A minibinder against a bacterial sterol-binding protein

The binder covered a surface with two characters: a greasy, methionine-rich patch on the target's helices, and a neighboring strand and loop that offered backbone hydrogen bonds and acidic side chains.

Target sequence: MVGQGAAETAGARPLRDLTKERLMGTPKSVFAKIDERLKADPAKTKEIDGVFKFEVTGANAGIWIVDCKNVAVTEGDGEAEVTITVGDDDLVAIDAEELDAMQAFMLGKVQVEGDMGLAMKLQQIL

Starting binder, 65 residues: SEEKLEELRQLLENMEKTERQFDRSMEKARNEGDEEELEALQEFYEEYLERYEEVKEEIREEERQ

Modelled complex:
């Protein structure tokens, strides 16, 4: 029998895996998914033509660079045109579709600094 | 509560900073002639201003308690 949760297996319904569920609740897993999305349609990603820095706060804090110009997500500080600040729990909740990203922005849970037009374009692809 | 009031005031300050960034981004789009981006920014900015006014009212309500 296949275990519960199948995030490792593409399909209409995720299969559950207790170990996978714990790993999926982290910023690292969120950015791995973002990297996959960018690479799924590189031409569309490059149309955004921007570099974004995510400053994640909280227990699982870190900095990630989402580079739509080179279609890459890297962990660590770097130059960016837009800086997005968000708590680790809120980031995970947004990825899990438990918190709407736009609502989080309007509530101040997500703060954006820099080119707002670029930020809106990134939101459309994520 | 005093904790809620402080949170709302912090939110309002952050919203005022963001408003200035919307202004700068709209000016940039206007100067570049990017009318599609300018229109999108203006629509989102209007929604943002509505939330800003709601936060100010939430602060006033909390101060009355």

The binder's first helix ran along target residues V112 to M116 and reached F105, while its second lay over target M102, F105, M106 and M120. All structures and effects on binding here were computed, not measured. Each step made replacements in the reference, meaning the best binder so far.

1. N14D+Q21L+E47N. Binder Q21 had hydrogen-bonded to the backbone of target V112 and G114, while N14 and E47 only grazed the target. The replacements greatly weakened predicted binding. No reliable pose emerged. Leucine's side chain cannot make those hydrogen bonds, which may have contributed.

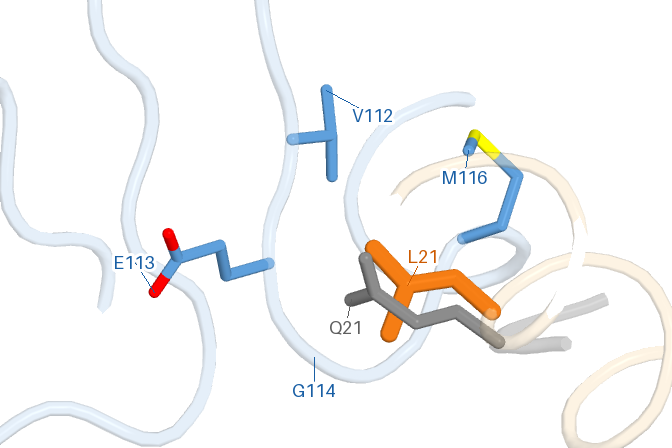
Q21L, with the old side chain in gray, the new one in orange and target V112, E113, G114 and M116 in blue. Here and below, any dashes link polar atoms that lie close in one sampled model; some don't hold up in repeat predictions, and the text doesn't count them.

2. M15D+F22E+F44I. Binder F22 had rested on target F105 and M116, and F44 on target M102, F105, M106 and M120; M15 had no lasting contact. Judged against the reference, predicted binding was much diminished. The binder could not be placed with confidence, plausibly because E22 brought a charge to a hydrophobic patch.

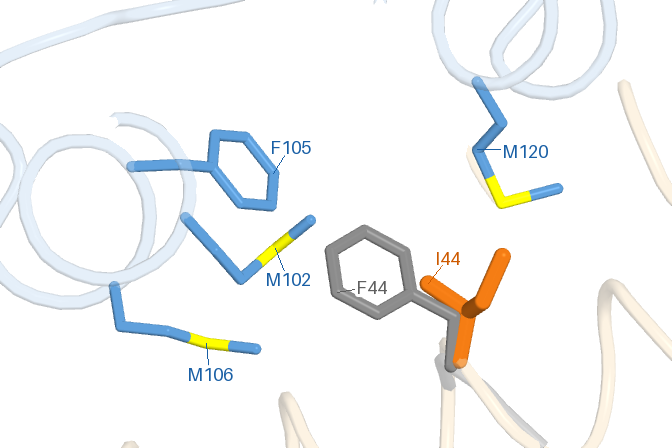
F44I, laid onto the earlier design's pose, with target M102, F105, M106 and M120.

3. S25D. Binder S25 had sat against target M116 and hydrogen-bonded to its backbone. The variant was predicted to associate far less readily than the reference. Its placement was uncertain. Aspartate probably suited this close backbone contact poorly and put a negative charge near target D115.

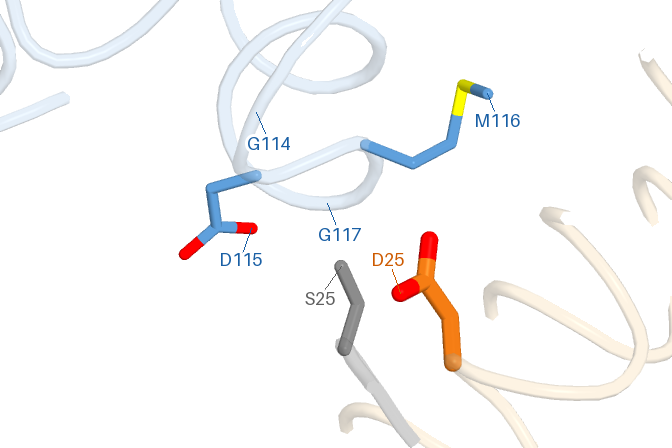
S25D beside target G114, D115, M116 and G117.

4. M15Q+Q21F+K28L. On the binder's first helix, M15 had lacked a steady partner, Q21 had bonded to the target backbone, and K28 had formed a salt bridge with target D115. Put simply, the binder was expected to stick less tightly. There was no dependable pose, perhaps because both polar contacts had been given up.

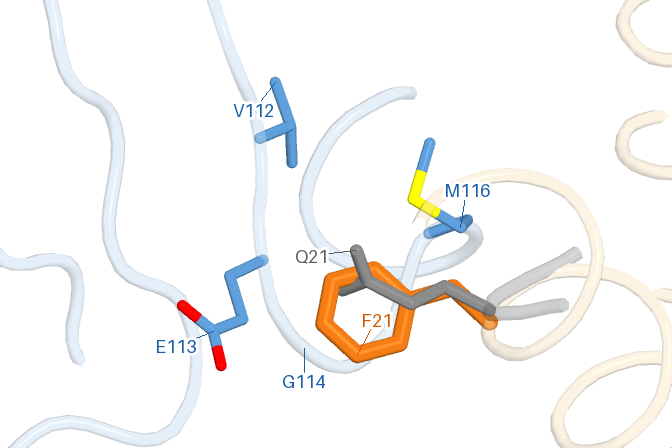
Q21F, laid onto the earlier design's pose, with target V112, E113, G114 and M116.

5. K17L+K28Y. Binder K17 had made no consistent contact, whereas K28 had paired with target D115. The computed verdict was destabilizing for binding. The complex was poorly defined. Loss of the salt bridge was a likely cause, though neither replacement was tried alone.

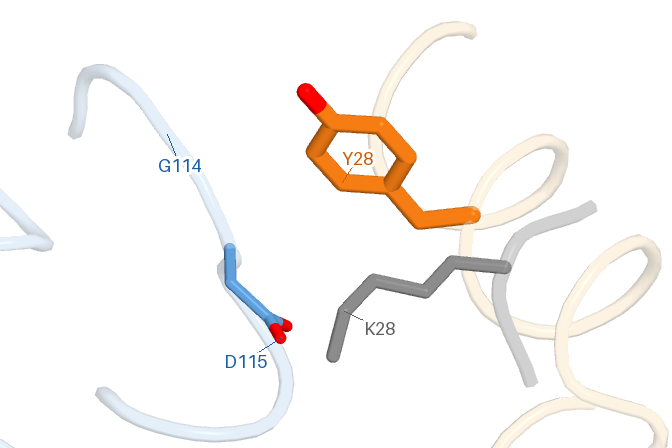
K28Y near target G114 and D115.

6. Q21S+E39A. Besides its two backbone hydrogen bonds, binder Q21 had leaned on target E113 and M116; E39, on the second helix, had no regular partner. The pair greatly strengthened predicted binding and entered the reference. S21 kept the packing and the bond to target G114. Binder N14 and K17 now met target Q111 and E113 respectively, and T18 bonded to the backbone of target V112, although F44 left target F105. The smaller serine may have let the first helix settle against the strand, but its effect was not separated from that of E39A.

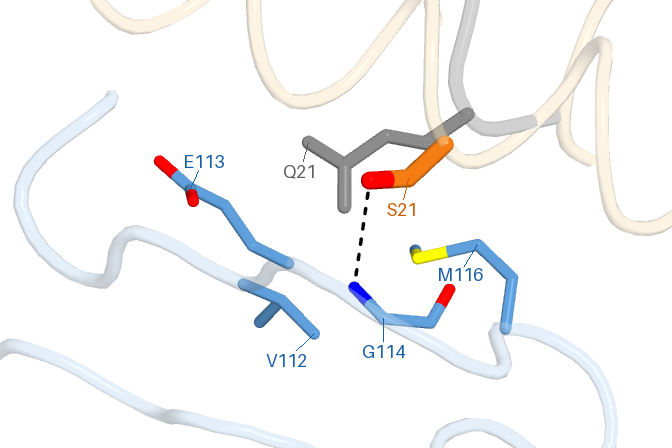
Q21S with target V112, E113, G114 and M116.

7. M15F+A40P. Binder M15 had brushed target M106 and Q111, and A40 had just reached target M120. Against the new reference, the pair conferred sharply diminished predicted binding. F15 hardly engaged the target, while P40 contacted target M120 and E37 met target G117. These contacts did not explain the loss; proline may have strained the second helix.

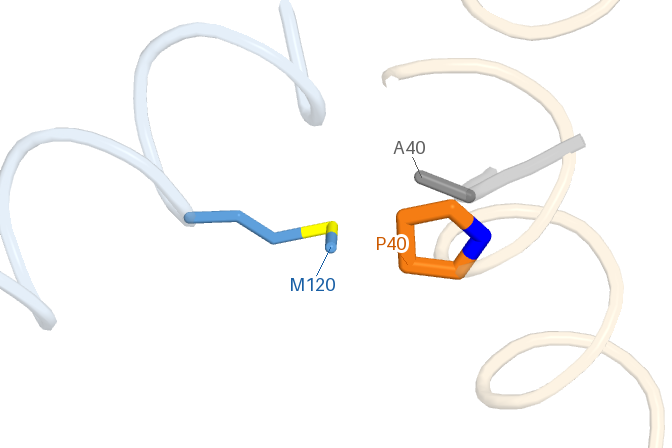
A40P beside target M120.

8. L41I. Binder L41, on the second helix, had nestled against target M116 and M120. The variant was modelled as associating much less readily. I41 touched target G117 instead of the two methionines, suggesting that a side chain branched nearer the backbone could not fill the same space.

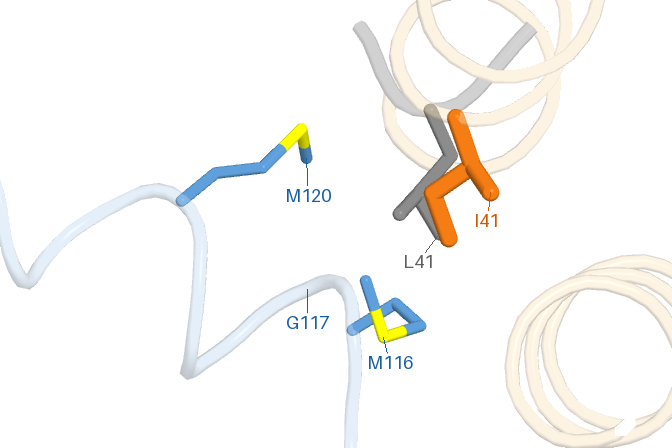
L41I with target M116, G117 and M120.

9. F22I+E37A. Binder F22 had covered target F105 and M116, and E37 had lain near the like charge of target D115. In short, the binder was predicted to stick far less tightly. No trustworthy pose was found. Losing the aromatic ring probably outweighed any relief of charge repulsion.

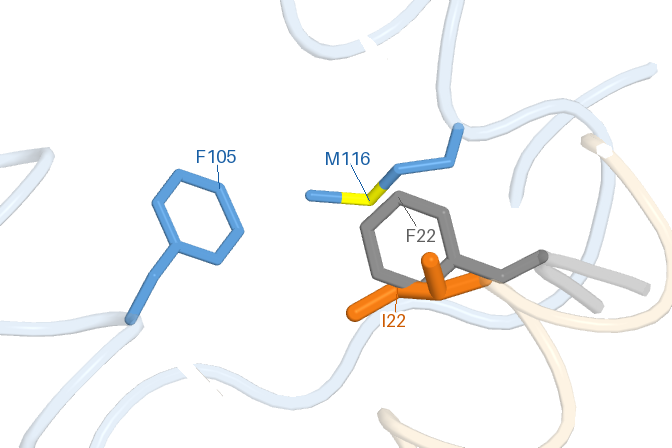
F22I facing target F105 and M116.

10. K17R. Binder K17 had lain against target E113. The replacement was predicted to stabilize binding and was carried forward. R17 preserved that contact and added a salt bridge to the same glutamate, likely because its longer reach and broad guanidinium group met the carboxylate better.

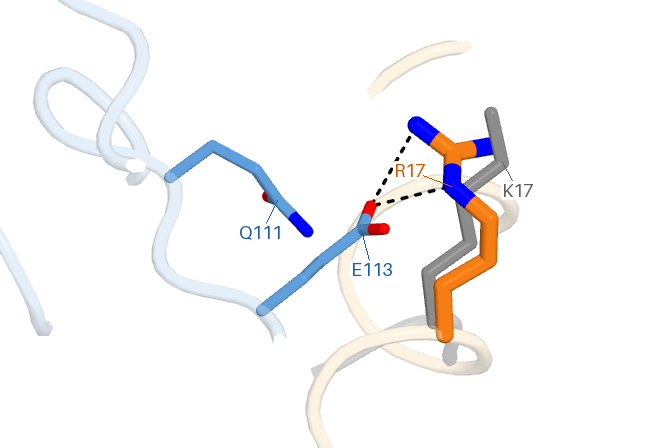
K17R beside target Q111 and E113.

11. L11F+E37Y+R51F. Binder L11 had touched target G108, E37 had made a salt bridge with target K121, and R51 had bonded to the backbone of target M106. The replacements severely weakened predicted binding. The binder's position was unresolved, possibly because the aromatic rings added bulk while removing two polar links.

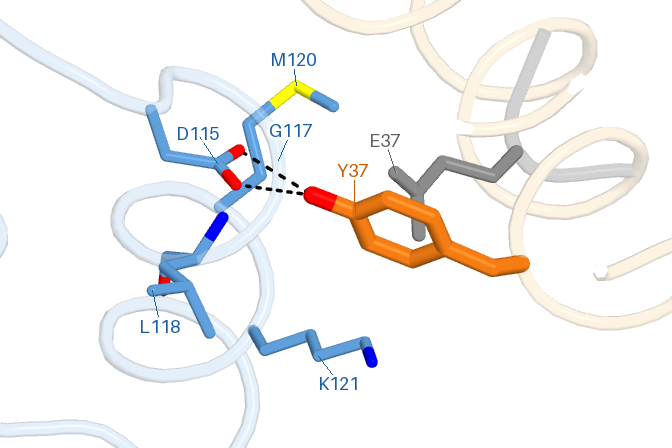
E37Y among target D115, G117, L118, M120 and K121.

12. E19L+R24E+E53Y. None of these binder residues, two on the first helix and one on the second, had steadily touched the target. Compared with the reference, the set conferred improved predicted binding, and all three were kept. The new side chains made no steady contact either, so the interface offered no explanation. An effect on the binder's own fold was possible.

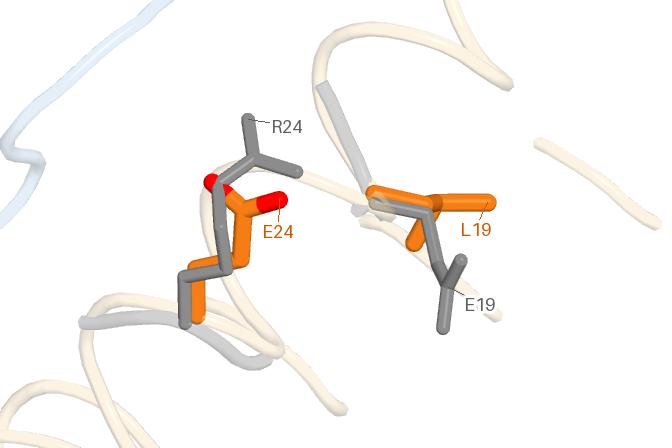
E19L and R24E, with no target residue close enough to be drawn.

13. M15Y+A40G+E46D. Binder A40 had rested on target M120, while M15 and E46 had no stable contacts. The variant was predicted to associate about as readily as the reference and was not kept. Y15 bonded to the backbone of target M106 and binder R51 packed against that methionine, but G40 scarcely reached target M120. Gains and losses may have cancelled.

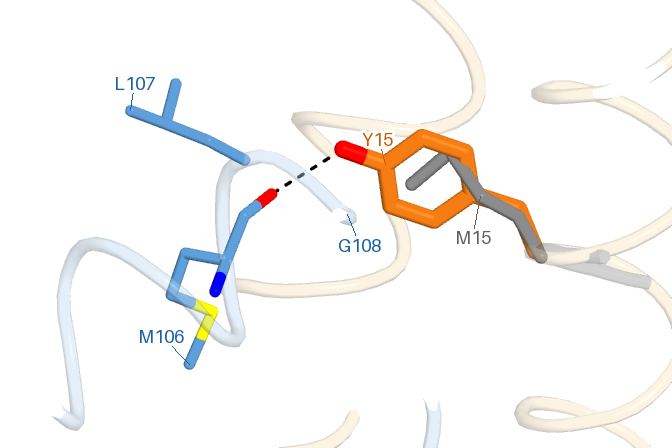
M15Y with target M106, L107 and G108.

14. E43S+E47P. On the binder's second helix, E47 had leaned on target M106 and E43 had lacked a regular partner. Put simply, the binder was expected to stick much as before, so the reference stood. P47 still met target M106, while binder S25 lost a backbone bond to target G114. The contact at position 47 apparently needed no charge.

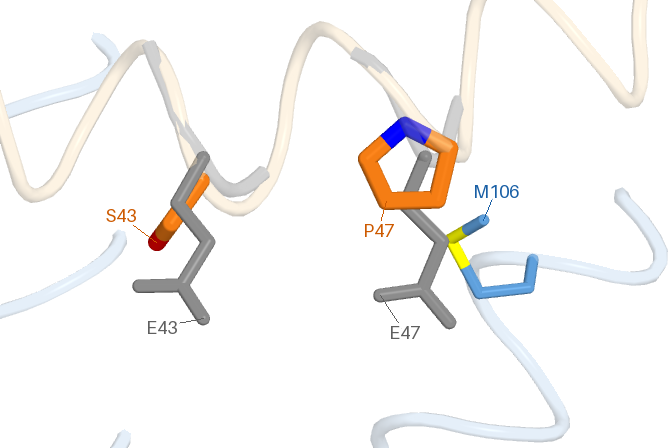
E47P and E43S with target M106.

15. F44L+E47P. Binder F44 had contacted target M102 and M120, and E47 target M106. The computed verdict was roughly neutral for binding, leaving the reference unchanged. Both new residues kept those partners, suggesting that leucine could stand in for the ring against flexible methionines.

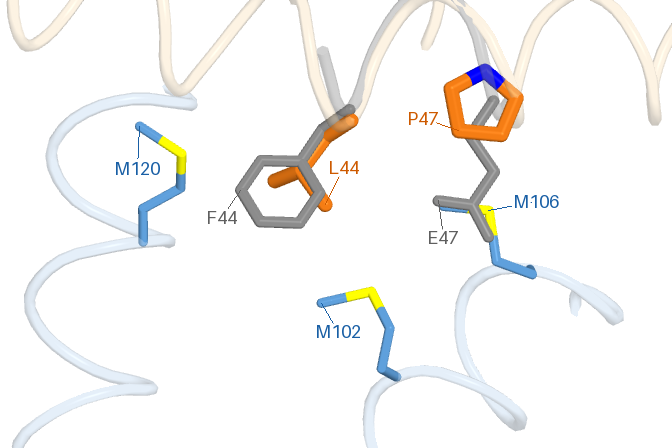
F44L and E47P with target M102, M106 and M120.

16. R17N+R51W. Binder R17 had held the salt bridge to target E113, and R51 had skimmed target M106 and L107. The pair greatly weakened modelled binding. N17 made a hydrogen bond in place of the bridge, and W51 packed against both hydrophobic residues. The lost charge pair was a plausible cause, though the bulky tryptophan may also have cost something.

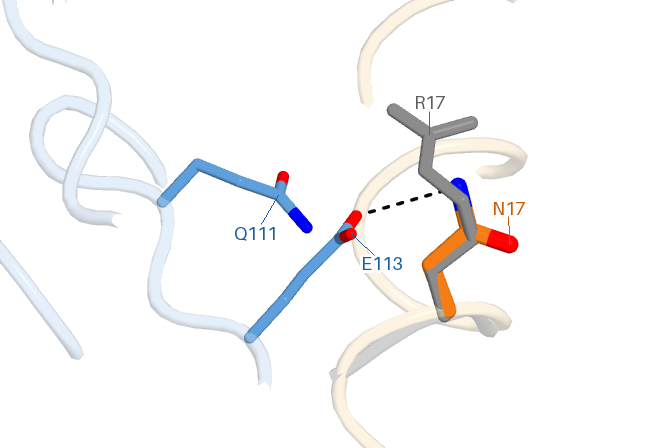
R17N beside target Q111 and E113.

17. M15I+S21I+E47K. Binder S21 had fitted against target E113, G114 and M116, bonding to the glycine's backbone; E47 had touched target M106, and M15 nothing consistently. Judged against the reference, predicted binding was heavily diminished. No convincing pose remained. Isoleucine at 21 lacked the hydroxyl and may have crowded the target loop.

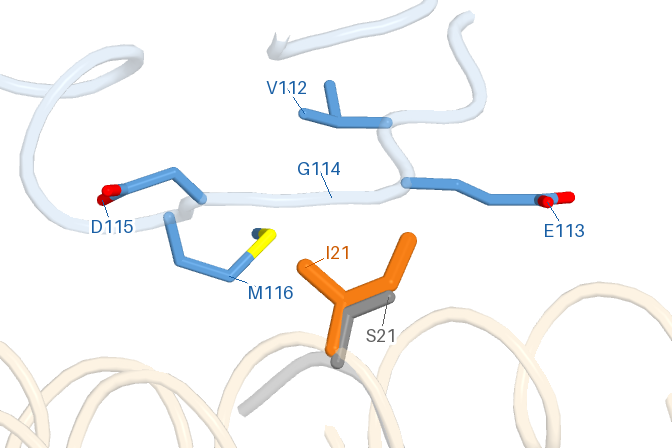
S21I, laid onto the earlier design's pose, with target V112, E113, G114, D115 and M116.

18. M15Y+K28R. Binder M15 had no settled contact, and K28 had paired with target D115. The variant was expected to associate about as readily as the reference and was not adopted. R28 retained the salt bridge, Y15 again bonded to the backbone of target M106, and binder R51 packed on that residue. Either positive side chain seemed to serve at 28, and the added contacts brought no evident benefit.

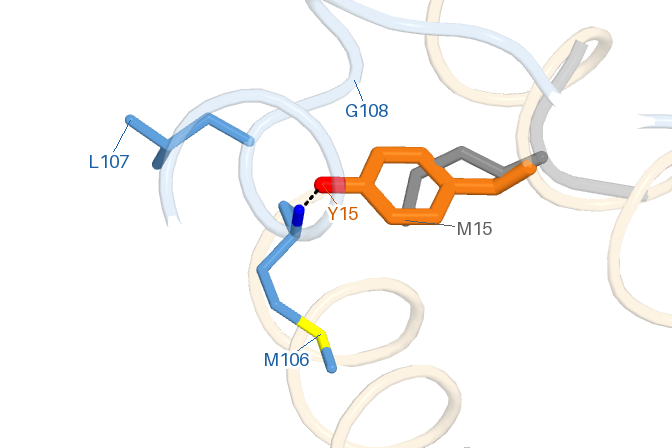
M15Y near target M106, L107 and G108.

The best design was the reference from step 12, carrying K17R+E19L+Q21S+R24E+E39A+E53Y. Its predicted binding was far better than that of the starting binder, and its interface was modelled with confidence.

Final sequence: SEEKLEELRQLLENMERTLRSFDESMEKARNEGDEEELAALQEFYEEYLERYYEVKEEIREEERQ

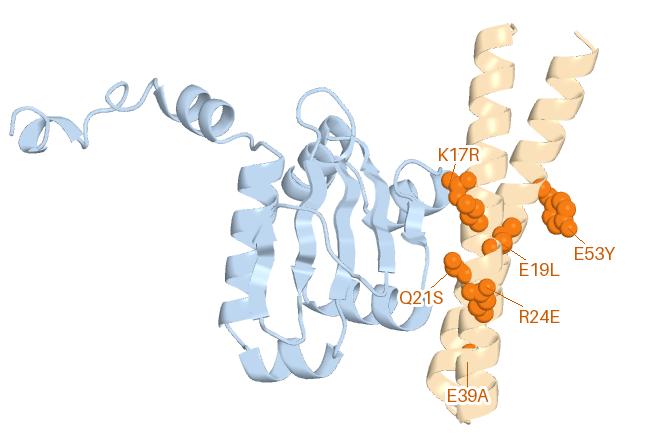
The whole final complex, with the target pale blue, the binder pale orange and the side chains that differ from the start as orange spheres.

Along the target's strand and loop, the predictions favored small hydroxyl side chains that bond to backbone: binder T18 to target V112, S21 to target G114, and S25 to target G114 and M116. Positive residues flanked them, with arginine at binder position 17 for target E113 and lysine or arginine at 28 for target D115. Over the hydrophobic patch, the favored design used binder F22 and Y48 against target F105, L41 against target M116 and M120, and phenylalanine at 44, where leucine appeared to serve too.

The clearest things to avoid, each predicted to be costly by itself, were aspartate at binder position 25 and isoleucine at 41. With less certainty, because the replacements came in groups, the predictions also disfavored large hydrophobic residues at 21, proline at 40, loss of the ring at 22, and loss of positive charge at 17 or 28.